# A nanobody against a Flavobacteriales anti-sigma factor antagonist

Target, an anti-sigma factor antagonist from Flavobacteriales (possibly a single domain): MNLKFSTIIEGDCSIVMLSGKILSDGDIEGLSNHIDQLTNWKVIFDLSQLSHINSSGISVFVKTMTKCRINHGDLMITNPNKMISQLFEITKMNEVFTIQNSNEAALNQFK

Starting nanobody (VHH), numbered sequentially like the target: QVQLVESGGGSVQAGGSLRLSCAASGYSLSKYEVAWFRQAPGKGDERVAVIIGIVGIANYADSVKGRFTISQDNAKNTVYLQMNSLKPEDTALYYCASQLPKSPPNDYENWGQGTQVTVSS

Computed backbone of the complex, before any changes:
């Protein structure tokens, strides 16, 4: 397993902190199972400790966004590194995700 | 200028199928999030399906998962809702809405007027 994650609750928001790398089906399945257990659908994926993501990981992020919206919430992305930001631009994910430069900015946008 | 127009509603017996269309004019749906909502008599709106046009990724409410499929045809600038195994509780006014995916949640910019679906037992 190359991915670690943990969740902090701030009000009605879940901040899911991702660290390491999203490389394998096991990394993706573990994250998906964790998301399925969330009780707050205003979700922040904090990427500040995430060094790499593959295309399957991006698809899980989009599926999470749609799941949040169906459940009257949303997904926001914070703190992608330069390489992940460039991947988002190439794949046009900067047109899909709401990306903020801090968790505080994302929390304020949920208000 | 910009419009969403639904079609394909009607009456069908339980167990039947219908295919709804949501056609856009004045803008391209390929960059948009498109959702299908339904409003049953005396109930609030339910978002039953959503598709993110850029990537073609969709999701569904639990009440319709496995029975409904949302899809997009960019050449026709149209989003479809294929509804199979219909039940009387699926009776509702169905309408589509769109927004850019980065828009604030729950603030859809363009709405159709809806198409009625009636499912009899």
């Amino acid at each position: 397993m190359n991915l670690k994650f943990s969740t902090i609750i701030e009000g009605d928001c879940s901040i899911v902190m991702l660290s390491g790398k999203i490389l394998s089906d096991g990394d993706i399945e573990g994250l998906s199972n964790h998301i399925d257990q969330l009780t707050n659908w205003k979700v922040i994926f904090d990427l500040s400790q995430l060094s790499h993501i593959n295309s399957s990981g991006i698809s899980v992020f989009v599926k999470t966004m749609t799941k949040c919206r169906i459940n009257h919430g949303d997904l926001m992305i914070t703190n992608p590194n330069k390489m992940i930001s460039q991947l988002f631009e190439i794949t046009k994910m900067n047109e899909v995700f709401t990306i903020q430069n801090s968790n505080e900015a994302a929390l304020n946008q949920f208000k | 200028q910009v419009q969403l127009v639904e079609s394909g509603g009607g009456s069908v017996q339980a167990g039947g199928s219908l295919r709804l269309s949501c056609a856009a004019s004045g803008y391209s749906l390929s960059k948009y999030e498109v959702a299908w909502f339904r409003q049953a008599p005396g109930k609030g709106d339910e978002r039953v399906a959503v598709i993110i046009g850029i990537v073609g990724i969709a999701n569904y409410a639990d009440s319709v998962k496995g029975r409904f499929t949302i899809s997009q045809d960019n050449a026709k600038n149209t989003v479809y809702l294929q509804m199979n195994s219909l039940k009387p509780e699926d009776t509702a006014l169905y309408y589509c809405a769109s927004q850019l995916p980065k828009s604030p949640p729950n603030d859809y910019e363009n709405w159709g007027q809806g198409t009625q679906v009636t499912v009899s037992s």

All structures and binding outcomes here come from computation, and none was measured.

## CDR2 and the neighboring loops

The first variant made the mutation I52→W in the binder's CDR2, where isoleucine had rested against target V62, M65, T66 and V96. The result was a large predicted loss. No reliable binding pose emerged, probably because tryptophan was too bulky for this mostly nonpolar patch.

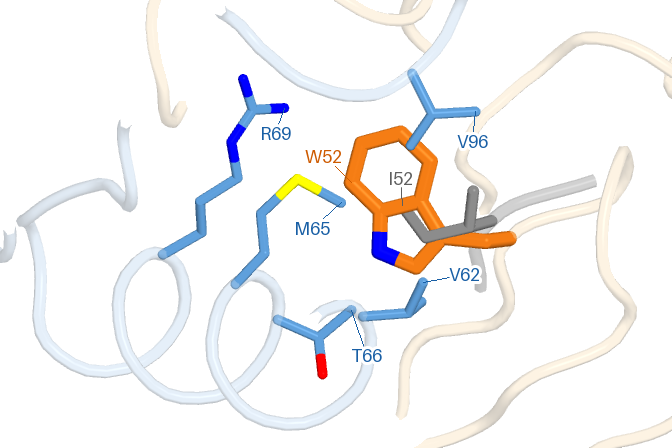
I52→W beside target V62, M65, T66, R69 and V96, with the old side chain gray, the new one orange and target residues blue. Here and below, any dashes link polar atoms that lie close in one sampled model; the text follows the consensus of the predictions, so the two can differ.

K31→N in CDR1 came with N106→D in CDR3. The lysine had grazed target E95, while the asparagine had no consistent partner. Together they gave a predicted gain, and both entered the working design. Binder N31 made no lasting contact and D106 only brushed target H72, so the contacts did not explain the improvement.

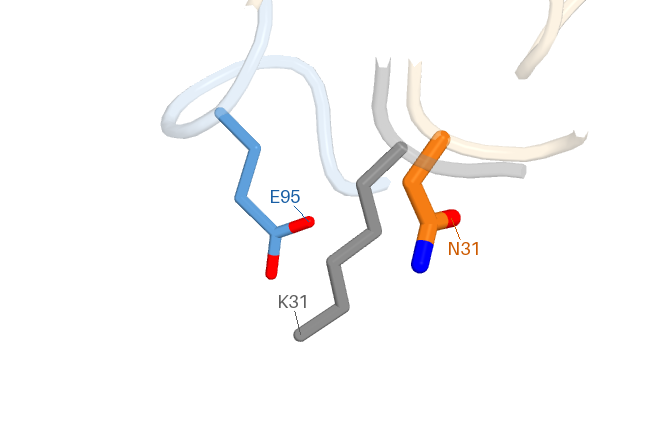
K31→N, shown with target E95.

Next, N59→Q in CDR2 was paired with P101→V in CDR3. Binder N59 had hydrogen-bonded to target T66 and lain against T66 and K67; P101 had touched target V96 and made a backbone hydrogen bond to R69. A large predicted loss followed. Valine preserved proline's contacts, but glutamine reached target I70 and gave up the T66 bond. Binder V50 and I52 also lost some packing, despite new bonds elsewhere to target I70 and H72. The longer amide or the loss of proline's rigidity may have shifted the fit.

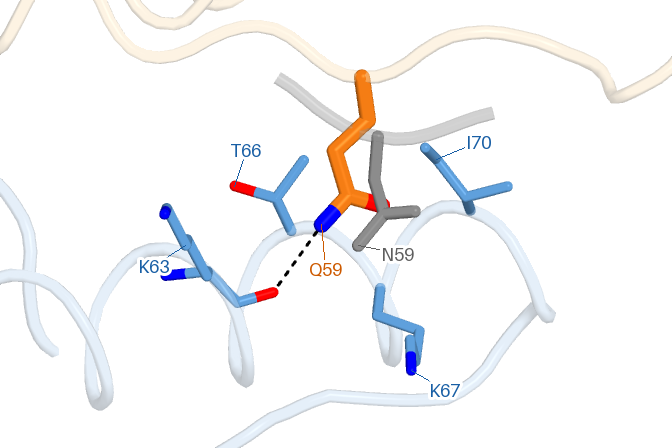
N59→Q, shown with target K63, T66, K67 and I70.

I54→L changed a CDR2 residue that had leaned on target V96. It produced a predicted gain and was carried forward. Leucine lay against target K92 and M93 instead. Branching one carbon farther from the backbone probably helped it meet the methionine and the hydrocarbon part of the lysine.

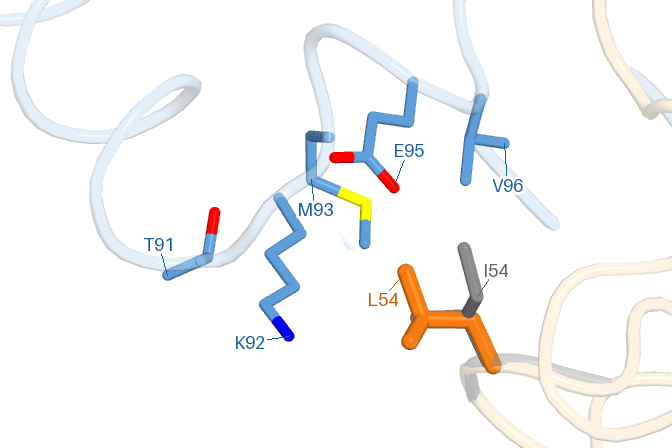
I54→L, shown with target T91, K92, M93, E95 and V96.

I52→G and D106→Y replaced an isoleucine contacting target V62, T66 and V96 and an aspartate just within reach of target H72. This pair brought a large predicted loss, with no dependable pose. Glycine would leave the nonpolar patch uncovered, although the bulky tyrosine could also have contributed.

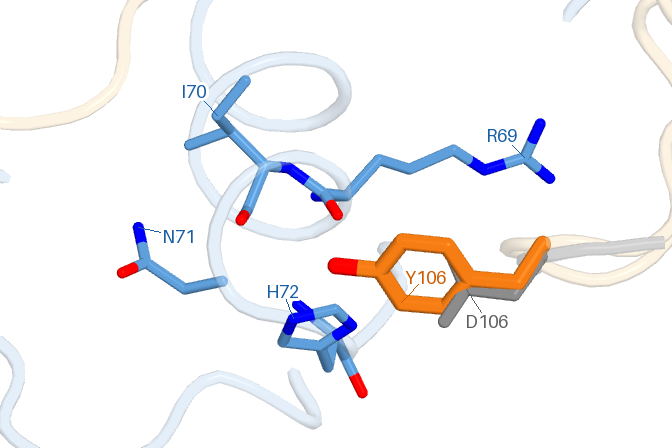
D106→Y with target R69, I70, N71 and H72, the variant overlaid on the earlier design's pose.

## Around target R69

E33→R in CDR1 was combined with S103→A in CDR3. Both original residues had engaged target R69, glutamate through a salt bridge and serine through its backbone. The predicted loss was large. Alanine retained the backbone bond, while binder R33 touched target M65 and bonded to the V96 backbone but placed its positive charge beside R69. Several CDR2 contacts also disappeared. Trading attraction for repulsion was the likeliest cause, though it was not tested alone.

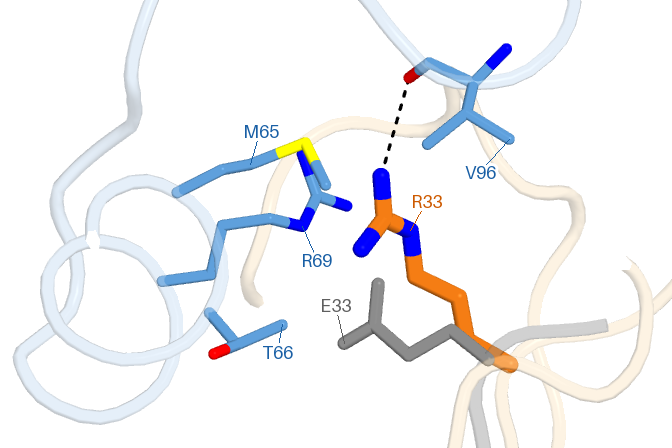
E33→R, shown with target M65, T66, R69 and V96.

L100→D altered a CDR3 leucine that had only skimmed target R69. Predicted binding was essentially unchanged, and the working design kept leucine. The aspartate made glancing contact with target R69 and E95, apparently too loosely for its charge to matter much.

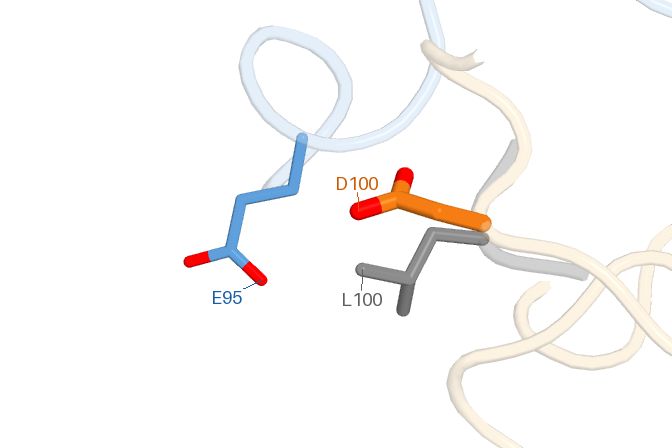
L100→D, shown with target E95.

V50→A in CDR2 accompanied D106→I. The valine had sat against target T66 and I70, and the aspartate had lightly touched H72. The variant showed a large predicted loss and could not be placed on the target with confidence. Alanine may have been too small to cover that stretch of helix, but the nonpolar replacement at binder position 106 was another possible cause.

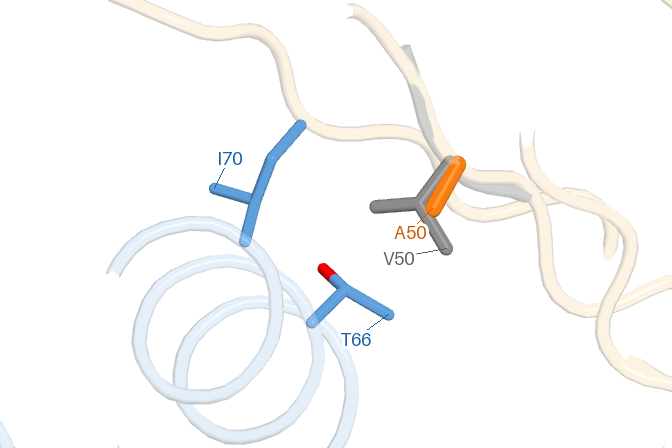
V50→A, shown with target T66 and I70.

## CDR3 and its partners in CDR2

L54→I and P105→D changed the binder's contacts with target K92 and M93 and with the strand residue D74, respectively. Again there was a large predicted loss without a credible pose. Earlier designs had docked with isoleucine at position 54, so suspicion fell mainly on the new aspartate, which would put a negative charge near target D74.

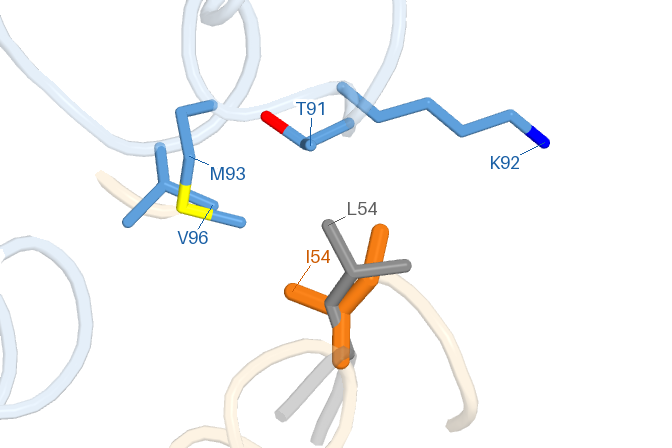
L54→I with target T91, K92, M93 and V96, the variant overlaid on the earlier design's pose.

Q99→K replaced a CDR3 glutamine in marginal contact with target R69. The outcome was a predicted gain, and lysine joined the working design. Its positive charge lay close to R69, which would ordinarily be unfavorable. Binder P105 gained contact with that arginine while S103 lost its backbone bond to it, hinting at a small loop adjustment, but the contacts offered no clear explanation.

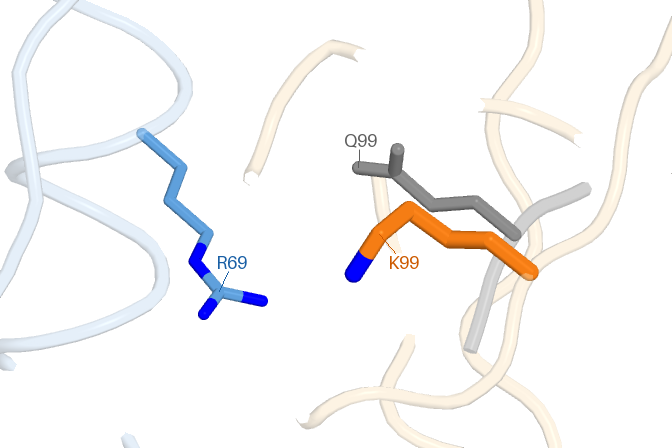
Q99→K, shown with target R69.

P101→W and K102→E changed adjacent CDR3 residues. The proline had met target R69 and V96, while the lysine had hydrogen-bonded to the target N94 backbone and lain along E95 and V96. A large predicted loss resulted, and no trustworthy pose was found. Tryptophan may have crowded the site, and glutamate could neither donate lysine's hydrogen bond nor complement the charge of target E95.

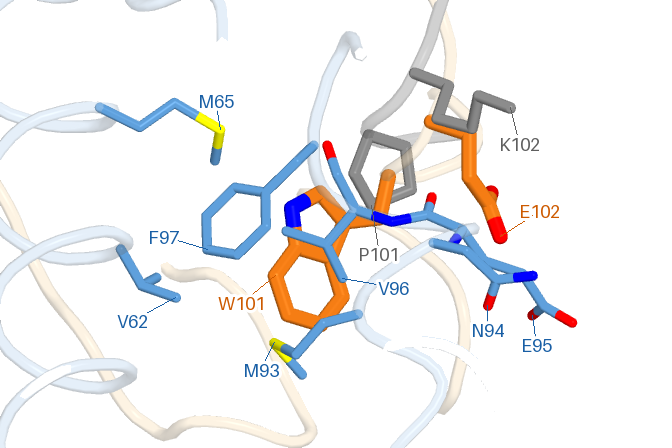
P101→W and K102→E with target V62, M65, M93, N94, E95, V96 and F97, the variant overlaid on the earlier design's pose.

S103→K came with D106→N. By now the serine only grazed target R69, and the aspartate had no regular partner. With neither a predicted gain nor a loss, the pair was not adopted. The new residues were similarly detached, suggesting that both positions were peripheral in this pose.

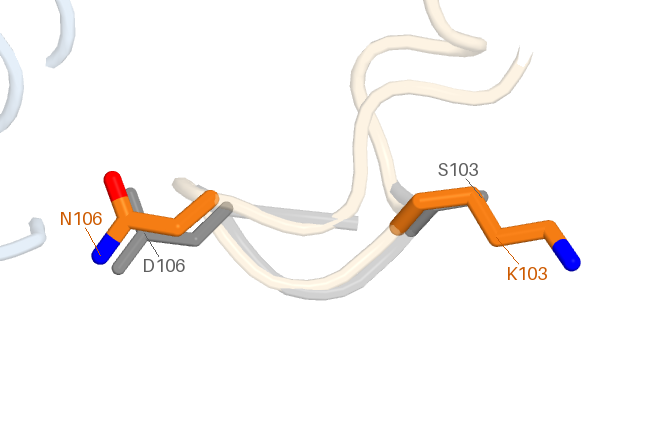
S103→K and D106→N, with no target residue near enough to be drawn.

I52→V and K99→T replaced the isoleucine covering target V62, M65, T66 and V96 and the lysine near R69. The prediction stayed about level, leaving the working design unchanged. Valine contacted only target V62, and threonine just reached R69. Meanwhile, binder S103 regained its backbone bond to R69 and K102 met target F97. These contacts, or relief of the like-charge pairing, may have offset the reduced packing.

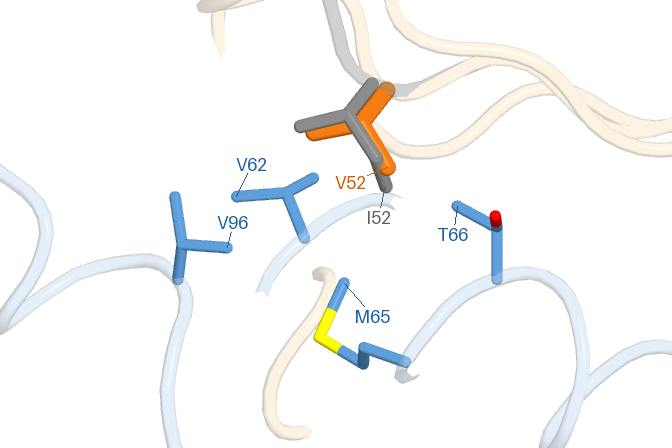
I52→V, shown with target V62, M65, T66 and V96.

## The edge at target D74 and the helix near S59

L100→N and P105→G replaced a leucine with no persistent target contact and a proline resting on target R69 and D74. This was a predicted loss. Asparagine brushed target E95, and glycine formed a backbone hydrogen bond to D74. That bond apparently did not make up for losing proline's packing and rigidity, though the asparagine might have shared responsibility.

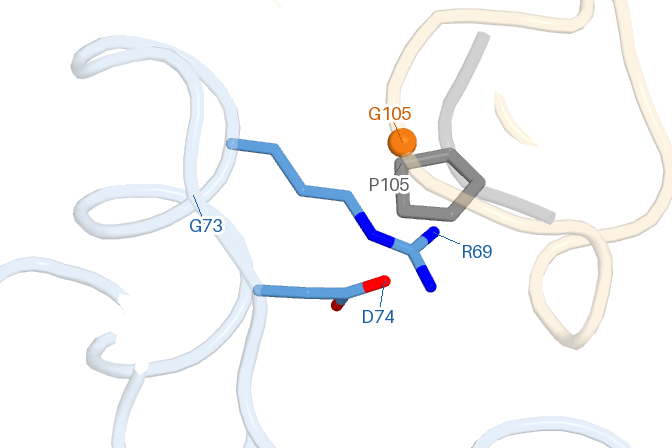
P105→G, shown with target R69, G73 and D74.

I57→N in CDR2 was tried with P105→D. The isoleucine had covered target S59, V62 and K63, and the proline had contacted R69 and D74. The combination led to a large predicted loss, with no convincing pose. Asparagine would make a hydrophobic contact polar, while aspartate again risked repelling target D74. Either could have been enough.

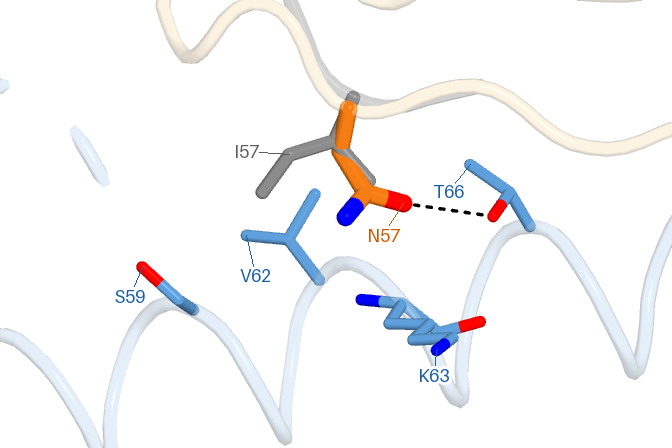
I57→N, shown with target S59, V62, K63 and T66.

P105→G was also made alone, removing the ring that lay against target R69 and D74. It too gave a predicted loss. Glycine scarcely reached D74, and binder K102 lost contact with target V96. This isolated the value of proline, which probably both supplied a contact surface and steadied CDR3.

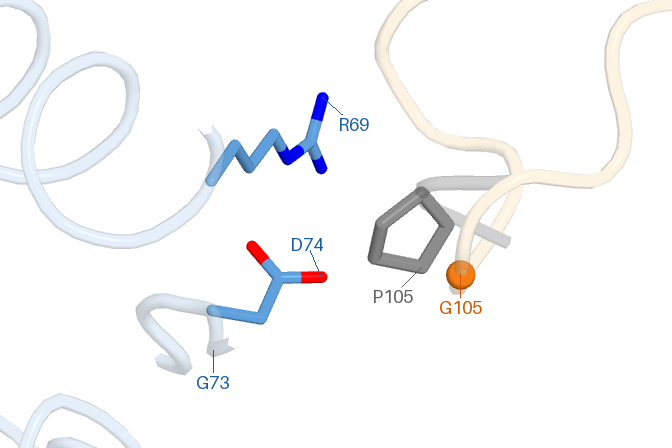
P105→G alone, shown with target R69, G73 and D74.

## What the target favors

The best design carried K31→N, I54→L, Q99→K and N106→D. It had a confidently modelled interface and represented a large predicted gain over the start.

Its sequence: QVQLVESGGGSVQAGGSLRLSCAASGYSLSNYEVAWFRQAPGKGDERVAVIIGLVGIANYADSVKGRFTISQDNAKNTVYLQMNSLKPEDTALYYCASKLPKSPPDDYENWGQGTQVTVSS

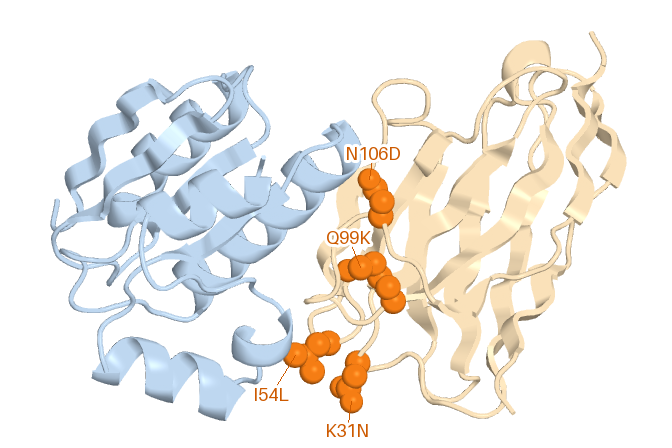
The whole final complex, with the target pale blue, the binder pale orange and side chains differing from the start as orange spheres.

The predictions favor medium-sized aliphatic side chains in CDR2 against the target helix spanning S59 to I70: binder V50, I52 and I57, with V55 alongside. Position 52 accepted valine in one pairing, but not tryptophan. At position 54, leucine was preferred to isoleucine and reached target K92 and M93. Binder N59 supplied a short polar side chain for target T66, and the A58 backbone bonded to target K63.

Target R69 was a hub, forming a salt bridge with binder E33 and hydrogen bonds with framework R47 and the P101 backbone. The predictions favor keeping that acidic partner, along with K102 against target N94 to V96 and prolines at binder positions 101 and 105. Lysine was favored over glutamine at 99 for reasons that remained unclear, while positions 100 and 103 tolerated some change.

The predictions argue against great bulk at binder position 52 and glycine at 105. Evidence from paired mutations also discourages stripping side chains at 50 or 52, making 57 polar, lengthening 59, replacing proline at 101, reversing the charge at 33 or 102, adding an acid at 105, or placing large hydrophobic residues at 106.